# Reshaping a nanobody against an XRE family regulator

The binder covers a patch of helix and loop where tyrosines and small nonpolar side chains lie among charged ones. This surface belongs to the target, an XRE family transcriptional regulator from an unclassified Chryseobacterium, possibly shown as just one domain.

Target sequence: MIKFKLLEARKRRKYTQEYMAAALYMDISNYSRRENGQIKINRKEWQRLAEVLTIPLEQIYESDDEGFLKDQTMDNHTFGNNSSQNISELQKSIEKLVLEMDKLKEEIHHLKSRNRY

Starting nanobody: QVQLVESGGGSVQAGGSLRLSCAASGNISSIKAVGWFRQAPGKEREGVAALDKVVSRTYYADSVKGRFTVSLDNAKNTVYLQMNSLKPEDTALYYCAAALRPPQDLEKILANIDYWGQGTQVTVSA

This is the structural model for those sequences.
Amino acid sequence: MIKFKLLEARKRRKYTQEYMAAALYMDISNYSRRENGQIKINRKEWQRLAEVLTIPLEQIYESDDEGFLKDQTMDNHTFGNNSSQNISELQKSIEKLVLEMDKLKEEIHHLKSRNRY
Amino acid sequence: QVQLVESGGGSVQAGGSLRLSCAASGNISSIKAVGWFRQAPGKEREGVAALDKVVSRTYYADSVKGRFTVSLDNAKNTVYLQMNSLKPEDTALYYCAAALRPPQDLEKILANIDYWGQGTQVTVSA
């Protein structure tokens, strides 16, 4: 699951993922996977990220668990063994689609503005 | 608040060496970058060397690269500028500087300085 609070805090500071990776003593791909929710961020890493961004930890921390997942698990008895993993992958896909939809909406608005000119 | 106090300036002949010190006090845990700037008479202030404390990277102006070394002693909260092979062109008032945020572009570190020292004079005779 994408760590949106971390991503937004990083962008507000105008830090690159390379800079954040260097601060954690890791390469950029390993940092990128943590920010995108593909690798778990451990407690020491969370504390270091908050220190680098000069922001309280609670303002960037995001659990890998979703309350959305808990509600579905309670209601969806019939879903199989890897429900938590499958739901997490679906959430990543939804987040990517929302970002692509936003890009397309901006392109459409740009095209409409140019054509009306 | 942060106070910066420079020392180690003086006069030396060309080819000589000097070591500048900058002692930091106050709320120094918030400092993310430290650096040295200089201003010669009739010239604009220019960046000389900087150290990003977060990622432990150093940066140097081309005119001093290979001759000057910036370093930090965390136990003493002191940043140093070792100046070797000094030239008359290095004559200037040298300032210690500190930033609360790492610069977006380290070539623009001058624009992001939050605290300045009072300066120490370095004079290099031909």

Every structure and outcome here comes from computer prediction, and none from a laboratory measurement. Numbering runs sequentially along each chain rather than by an antibody scheme. Substitutions are always in the binder, and each mutant is built on and compared with the current lead, initially the starting nanobody.

## R101I and P103G

In the binder's CDR3 loop, R101 sits near the target's similarly charged R13, while P103 makes no lasting contact. What do isoleucine and glycine do here?

Result: Predicted affinity rises, and both substitutions are kept. I101 grazes target R13 and Y15, G103 makes no lasting contact, and binder Q104 gains a hydrogen bond to the target's T16 backbone. Less repulsion or a freer loop could be responsible.

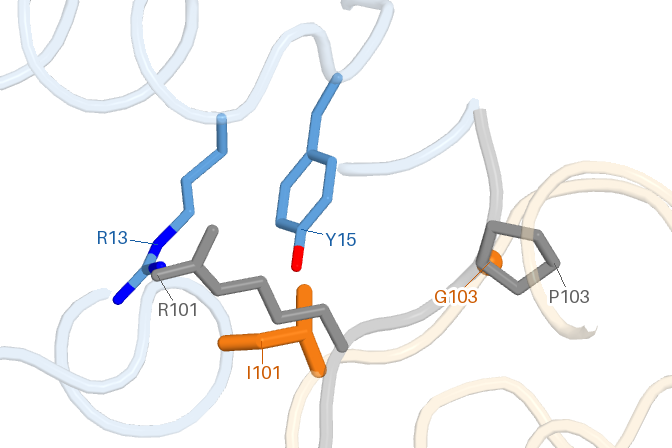
R101I and P103G beside target R13 and Y15, with old side chains gray, new ones orange and target residues blue. Throughout, dashed lines are the polar contacts of just the one model drawn; the description keeps to bonds found in a majority of the models.

## D52A

Binder D52, in CDR2, rests against target Y19 and hydrogen-bonds to it. How does alanine compare?

Result: Predicted binding is much weaker, and no reliable binding arrangement emerges. Alanine cannot supply the side-chain hydrogen bond, which probably helps anchor the loop.

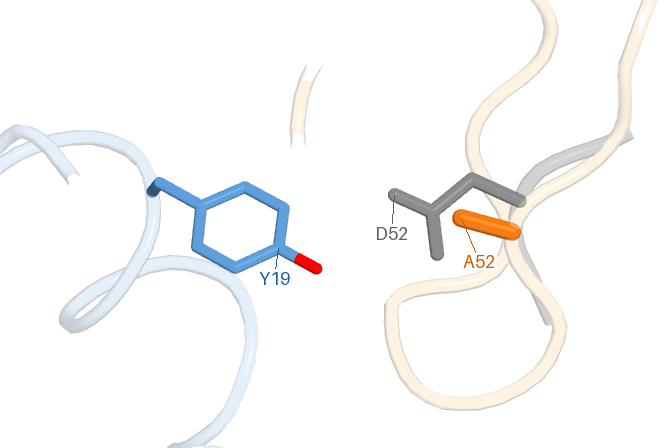
D52A with target Y19.

## V55W

Binder V55, also in CDR2, nestles against target Y19, A22 and A23. What happens with tryptophan?

Result: Computed binding drops sharply, leaving the binder's placement uncertain. The large ring is probably too bulky so close to the helix.

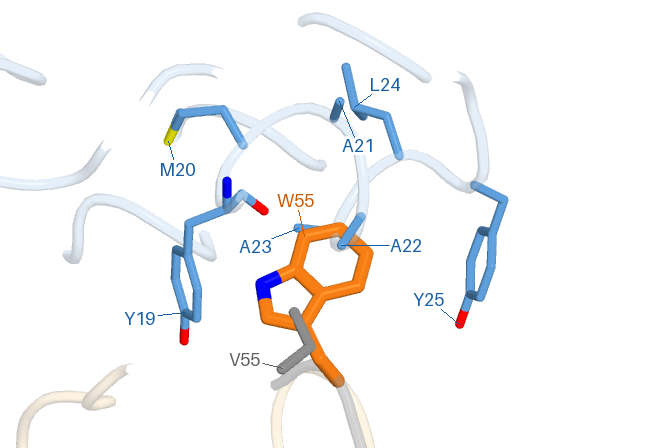
V55W laid onto the earlier pose, beside target Y19 through Y25.

## K108Q

Binder K108, in CDR3, has no consistent partner on the target. What does neutral glutamine change?

Result: Predicted binding is stronger, and Q108 joins the current lead. It hydrogen-bonds to the target's R13 backbone and lies against Y15. An uncharged amide plausibly settles here more easily than lysine.

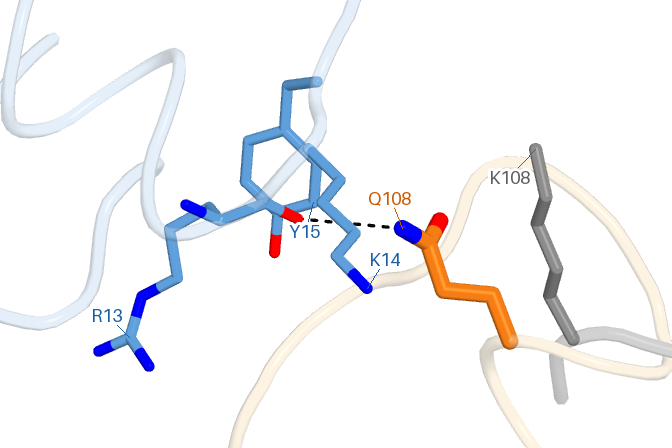
K108Q with target R13, K14 and Y15.

## V54I

Binder V54, in CDR2, touches target V52 and makes a backbone hydrogen bond to R48. What does isoleucine's extra carbon do?

Result: Computed binding goes up, so I54 is carried forward. It keeps both contacts and also reaches target A23 and E51, apparently filling this largely nonpolar spot more completely.

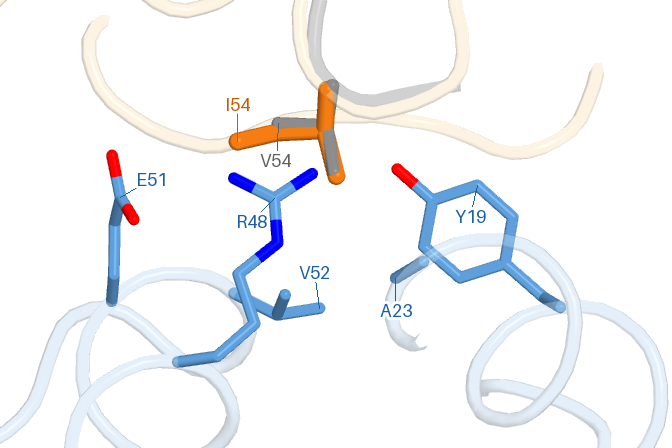
V54I among target Y19, A23, R48, E51 and V52.

## I101M and P102N

In the current lead, I101 lies against target R13 and T54, and P102 makes a backbone hydrogen bond to target Y15. How do methionine and asparagine fare?

Result: Predicted affinity falls steeply. N102 adds hydrogen bonds to target Y15, Y19 and the V52 backbone, but M101 retains only R13. Binder I54 loses target A23, and binder Q108 loses both its contacts. New hydrogen bonds may not repay disturbed packing, though neither substitution can be blamed alone.

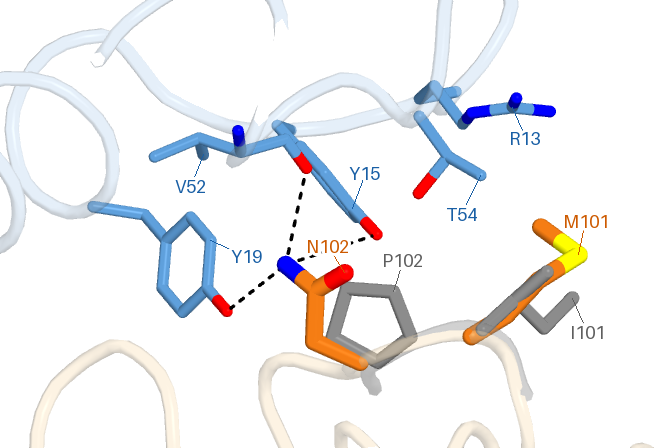
I101M and P102N near target R13, Y15, Y19, V52 and T54, with the old binder laid onto the new pose.

## Q108D

Binder Q108 touches target Y15 and hydrogen-bonds to the R13 backbone. Does aspartate behave differently?

Result: Predicted binding is weaker. D108 only brushes Y15, probably because it is shorter and cannot donate a side-chain hydrogen bond.

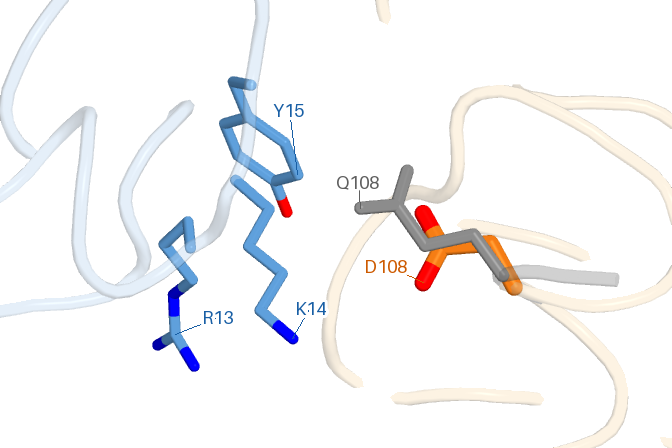
Q108D with target R13, K14 and Y15.

## I54D and G103L

Binder I54 contacts target A23, E51 and V52, and bonds through its backbone to R48. Binder G103 skims target Y19. What follows from aspartate and leucine?

Result: Computed binding goes far down, with no dependable model of the complex. A charge near target E51, added bulk at binder position 103, or both could explain it.

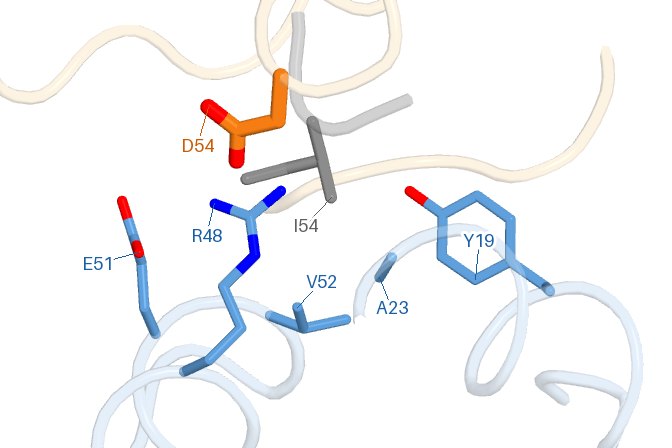
I54D laid onto the earlier pose, among target Y19, A23, R48, E51 and V52.

## I54V and G103E

Binder I54 spans target A23, E51 and V52, while G103 hardly meets target Y19. What about valine paired with glutamate?

Result: Predicted affinity falls a long way. The binder shifts, V54 keeps only target R48 and V52, and E103 finds no stable partner. Binder K32, in CDR1, loses target E51, and Q108 loses its contacts. Valine has already proved less favorable in the predictions, and glutamate may add to the cost.

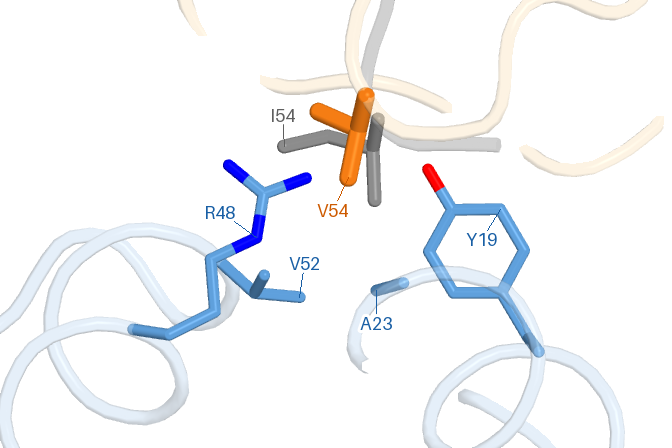
I54V with target Y19, A23, R48 and V52, with the old binder laid onto the new pose.

## L100F

Binder L100, in CDR3, makes only glancing contact with target T54. What does an aromatic ring do?

Result: Predicted binding is about the same, and L100 stays. F100 is equally peripheral, which may explain the tolerance. Binder Q108 trades its usual contacts for a hydrogen bond to the target's K14 backbone.

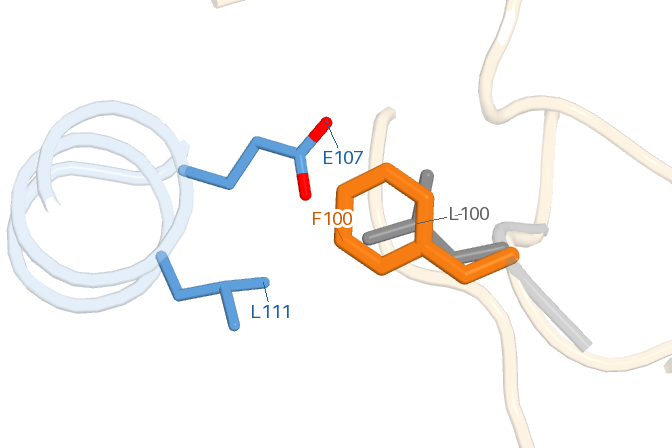
L100F with target E107 and L111, with the old binder laid onto the new pose.

## D52F and P102E

Binder D52 hydrogen-bonds to target Y19, and the P102 backbone to target Y15. How do phenylalanine and glutamate perform?

Result: Computed binding plunges, and the binder cannot be placed with confidence. Losing the aspartate may be enough, as with D52A, so the effect of E102 is unresolved.

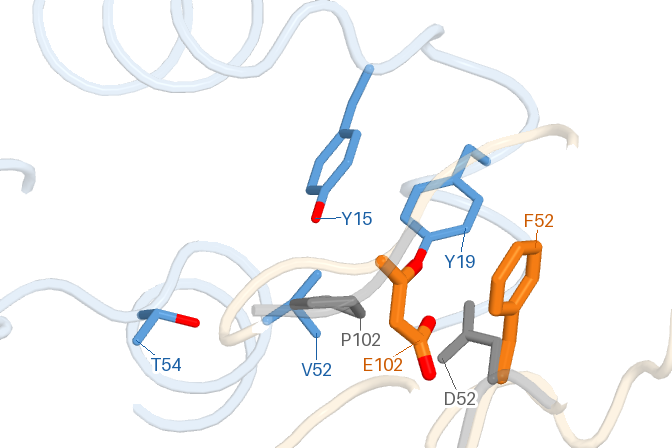
D52F and P102E near target Y15, Y19, V52 and T54.

## I54S

Binder I54 presses against target A23, E51 and V52. What happens with small, polar serine?

Result: Predicted binding is far weaker. The backbone bond to target R48 survives, but the packing disappears, as does binder K32's contact with target E51. Serine probably leaves the spot underfilled.

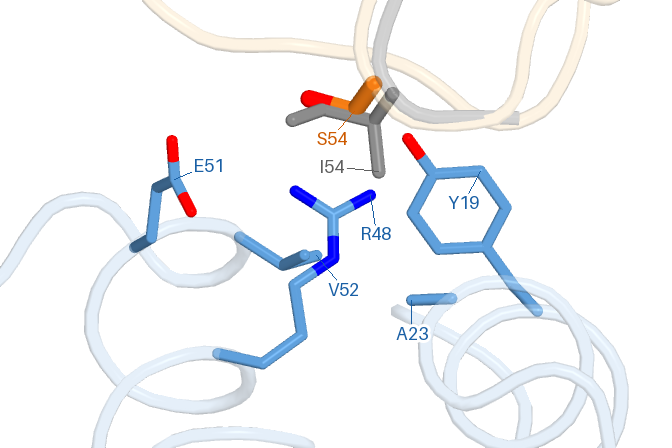
I54S among target Y19, A23, R48, E51 and V52.

## I54Q

Glutamine offers a longer polar side chain where binder I54 meets target A23, E51 and V52. How does it compare?

Result: Predicted affinity falls markedly. Q54 gains a second hydrogen bond to target R48 but gives up the packing, and binder K32 again loses target E51. Nonpolar fit seems to matter more than the extra bond.

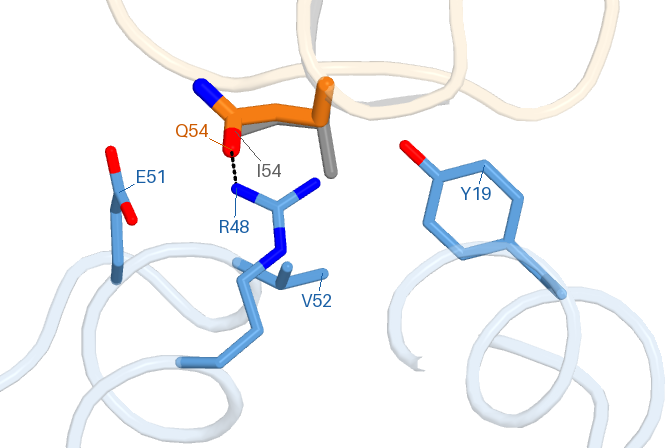
I54Q with target Y19, R48, E51 and V52, with the old binder laid onto the new pose.

## I101T

Binder I101 leans on target R13 and T54. What does threonine, smaller but similarly branched, change?

Result: Computed binding holds roughly level, and I101 is retained. T101 touches only target T54, suggesting that the R13 contact contributes little.

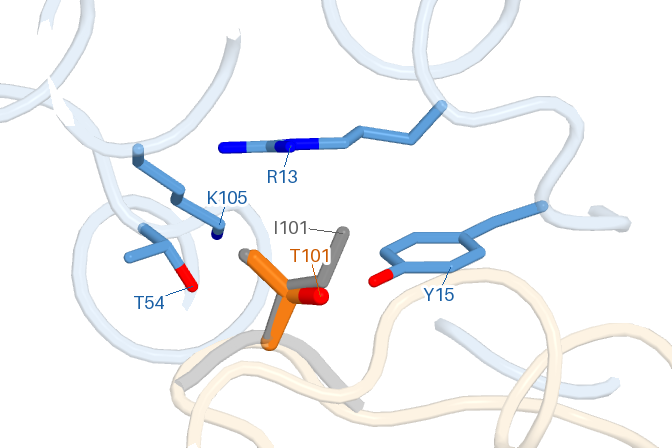
I101T near target R13, Y15, T54 and K105, with the old binder laid onto the new pose.

## G103K

Binder G103 has no side chain and just grazes target Y19. What does lysine do there?

Result: Predicted binding is much weaker. K103 scarcely reaches target R13, and the binder shifts. Binder Q104 loses target Y15 and its bond to the K14 backbone, while Q108 loses its bond to the R13 backbone. Glycine may permit a loop shape that longer side chains disrupt.

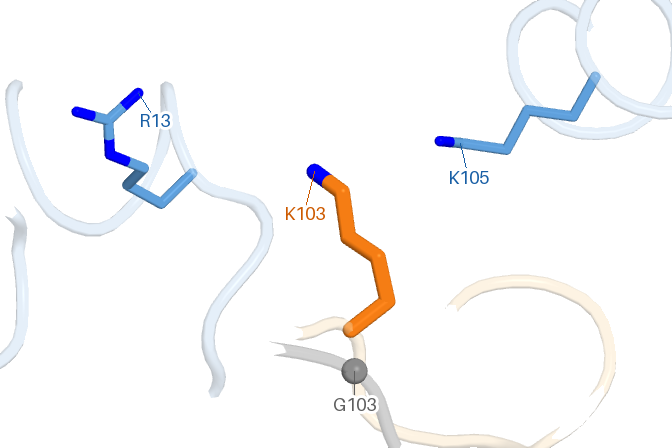
G103K with target R13 and K105, with the old binder laid onto the new pose.

## I101L and A111G

Binder I101 contacts target R13 and T54, whereas A111, further along CDR3, has no regular target contact. How do leucine and glycine fare together?

Result: Predicted affinity rises, and both enter the current lead. L101 keeps the same partners and G111 still has none, but binder I54 now meets target Y19 and binder P102 rests on target Y15. The loops may seat better, although the credit cannot be divided.

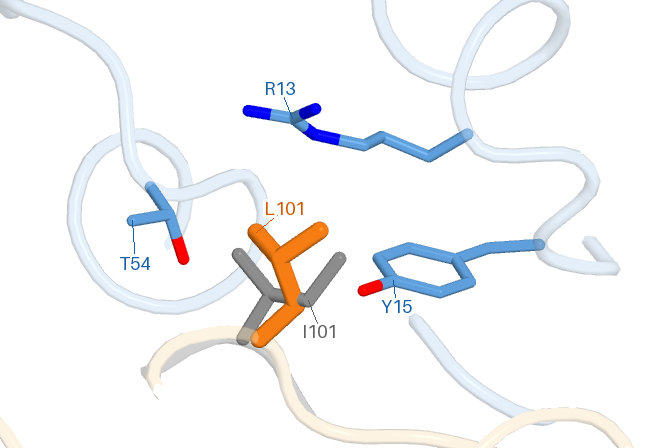
I101L with target R13, Y15 and T54.

## I54Q alongside L101 and G111

Binder I54 now lies against target Y19, A23 and V52. What does glutamine do in this setting?

Result: Computed binding goes down sharply. Q54 again exchanges packing for an extra hydrogen bond to target R48, and binder K32 loses target E51. The preference for a nonpolar residue appears to persist.

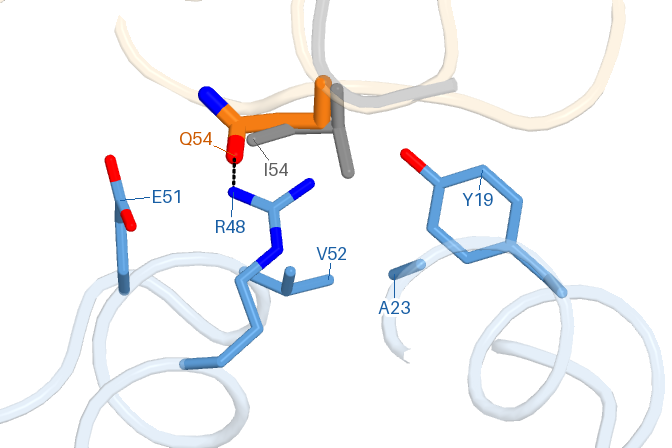
I54Q among target Y19, A23, R48, E51 and V52.

## What this target wants from a binder

The best design carries V54I, R101L, P103G, K108Q and A111G. Its interface is modelled with confidence, and its predicted binding is far stronger than the starting nanobody's.

Final sequence: QVQLVESGGGSVQAGGSLRLSCAASGNISSIKAVGWFRQAPGKEREGVAALDKIVSRTYYADSVKGRFTVSLDNAKNTVYLQMNSLKPEDTALYYCAAALLPGQDLEQILGNIDYWGQGTQVTVSA

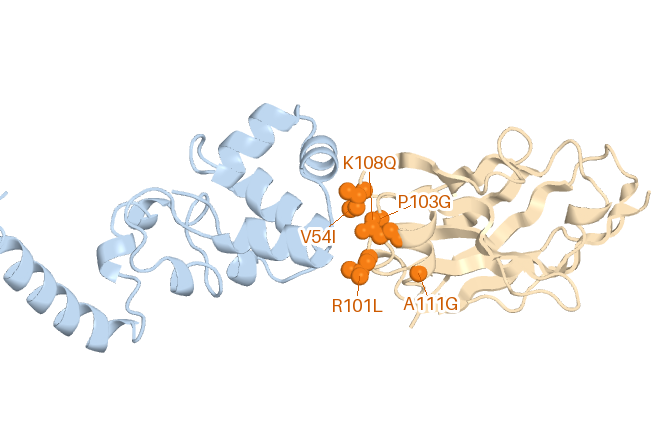
The whole final complex, with the target pale blue, the binder pale orange and side chains that differ from the start as orange spheres.

In CDR2, the predictions favor surrounding target Y19 with a hydrogen-bonding aspartate at binder position 52, a nonpolar isoleucine at 54 and a compact valine at 55. Binder R57 forms a salt bridge with target E18, and binder K32 contacts target E51 and T54, though neither is varied here.

In CDR3, they favor an uncharged residue at 101, glycine at 103 and glutamine at 108. Binder P102 and Q104 engage the target loop around Y15, but P102 is replaced only in paired substitutions and Q104 never, so their importance is less certain.

The predictions argue against removing binder D52, placing polar residues at 54, enlarging 55 to tryptophan, or putting long side chains at 103 or charges at 108. Above all, they discourage trading close packing for extra hydrogen bonds.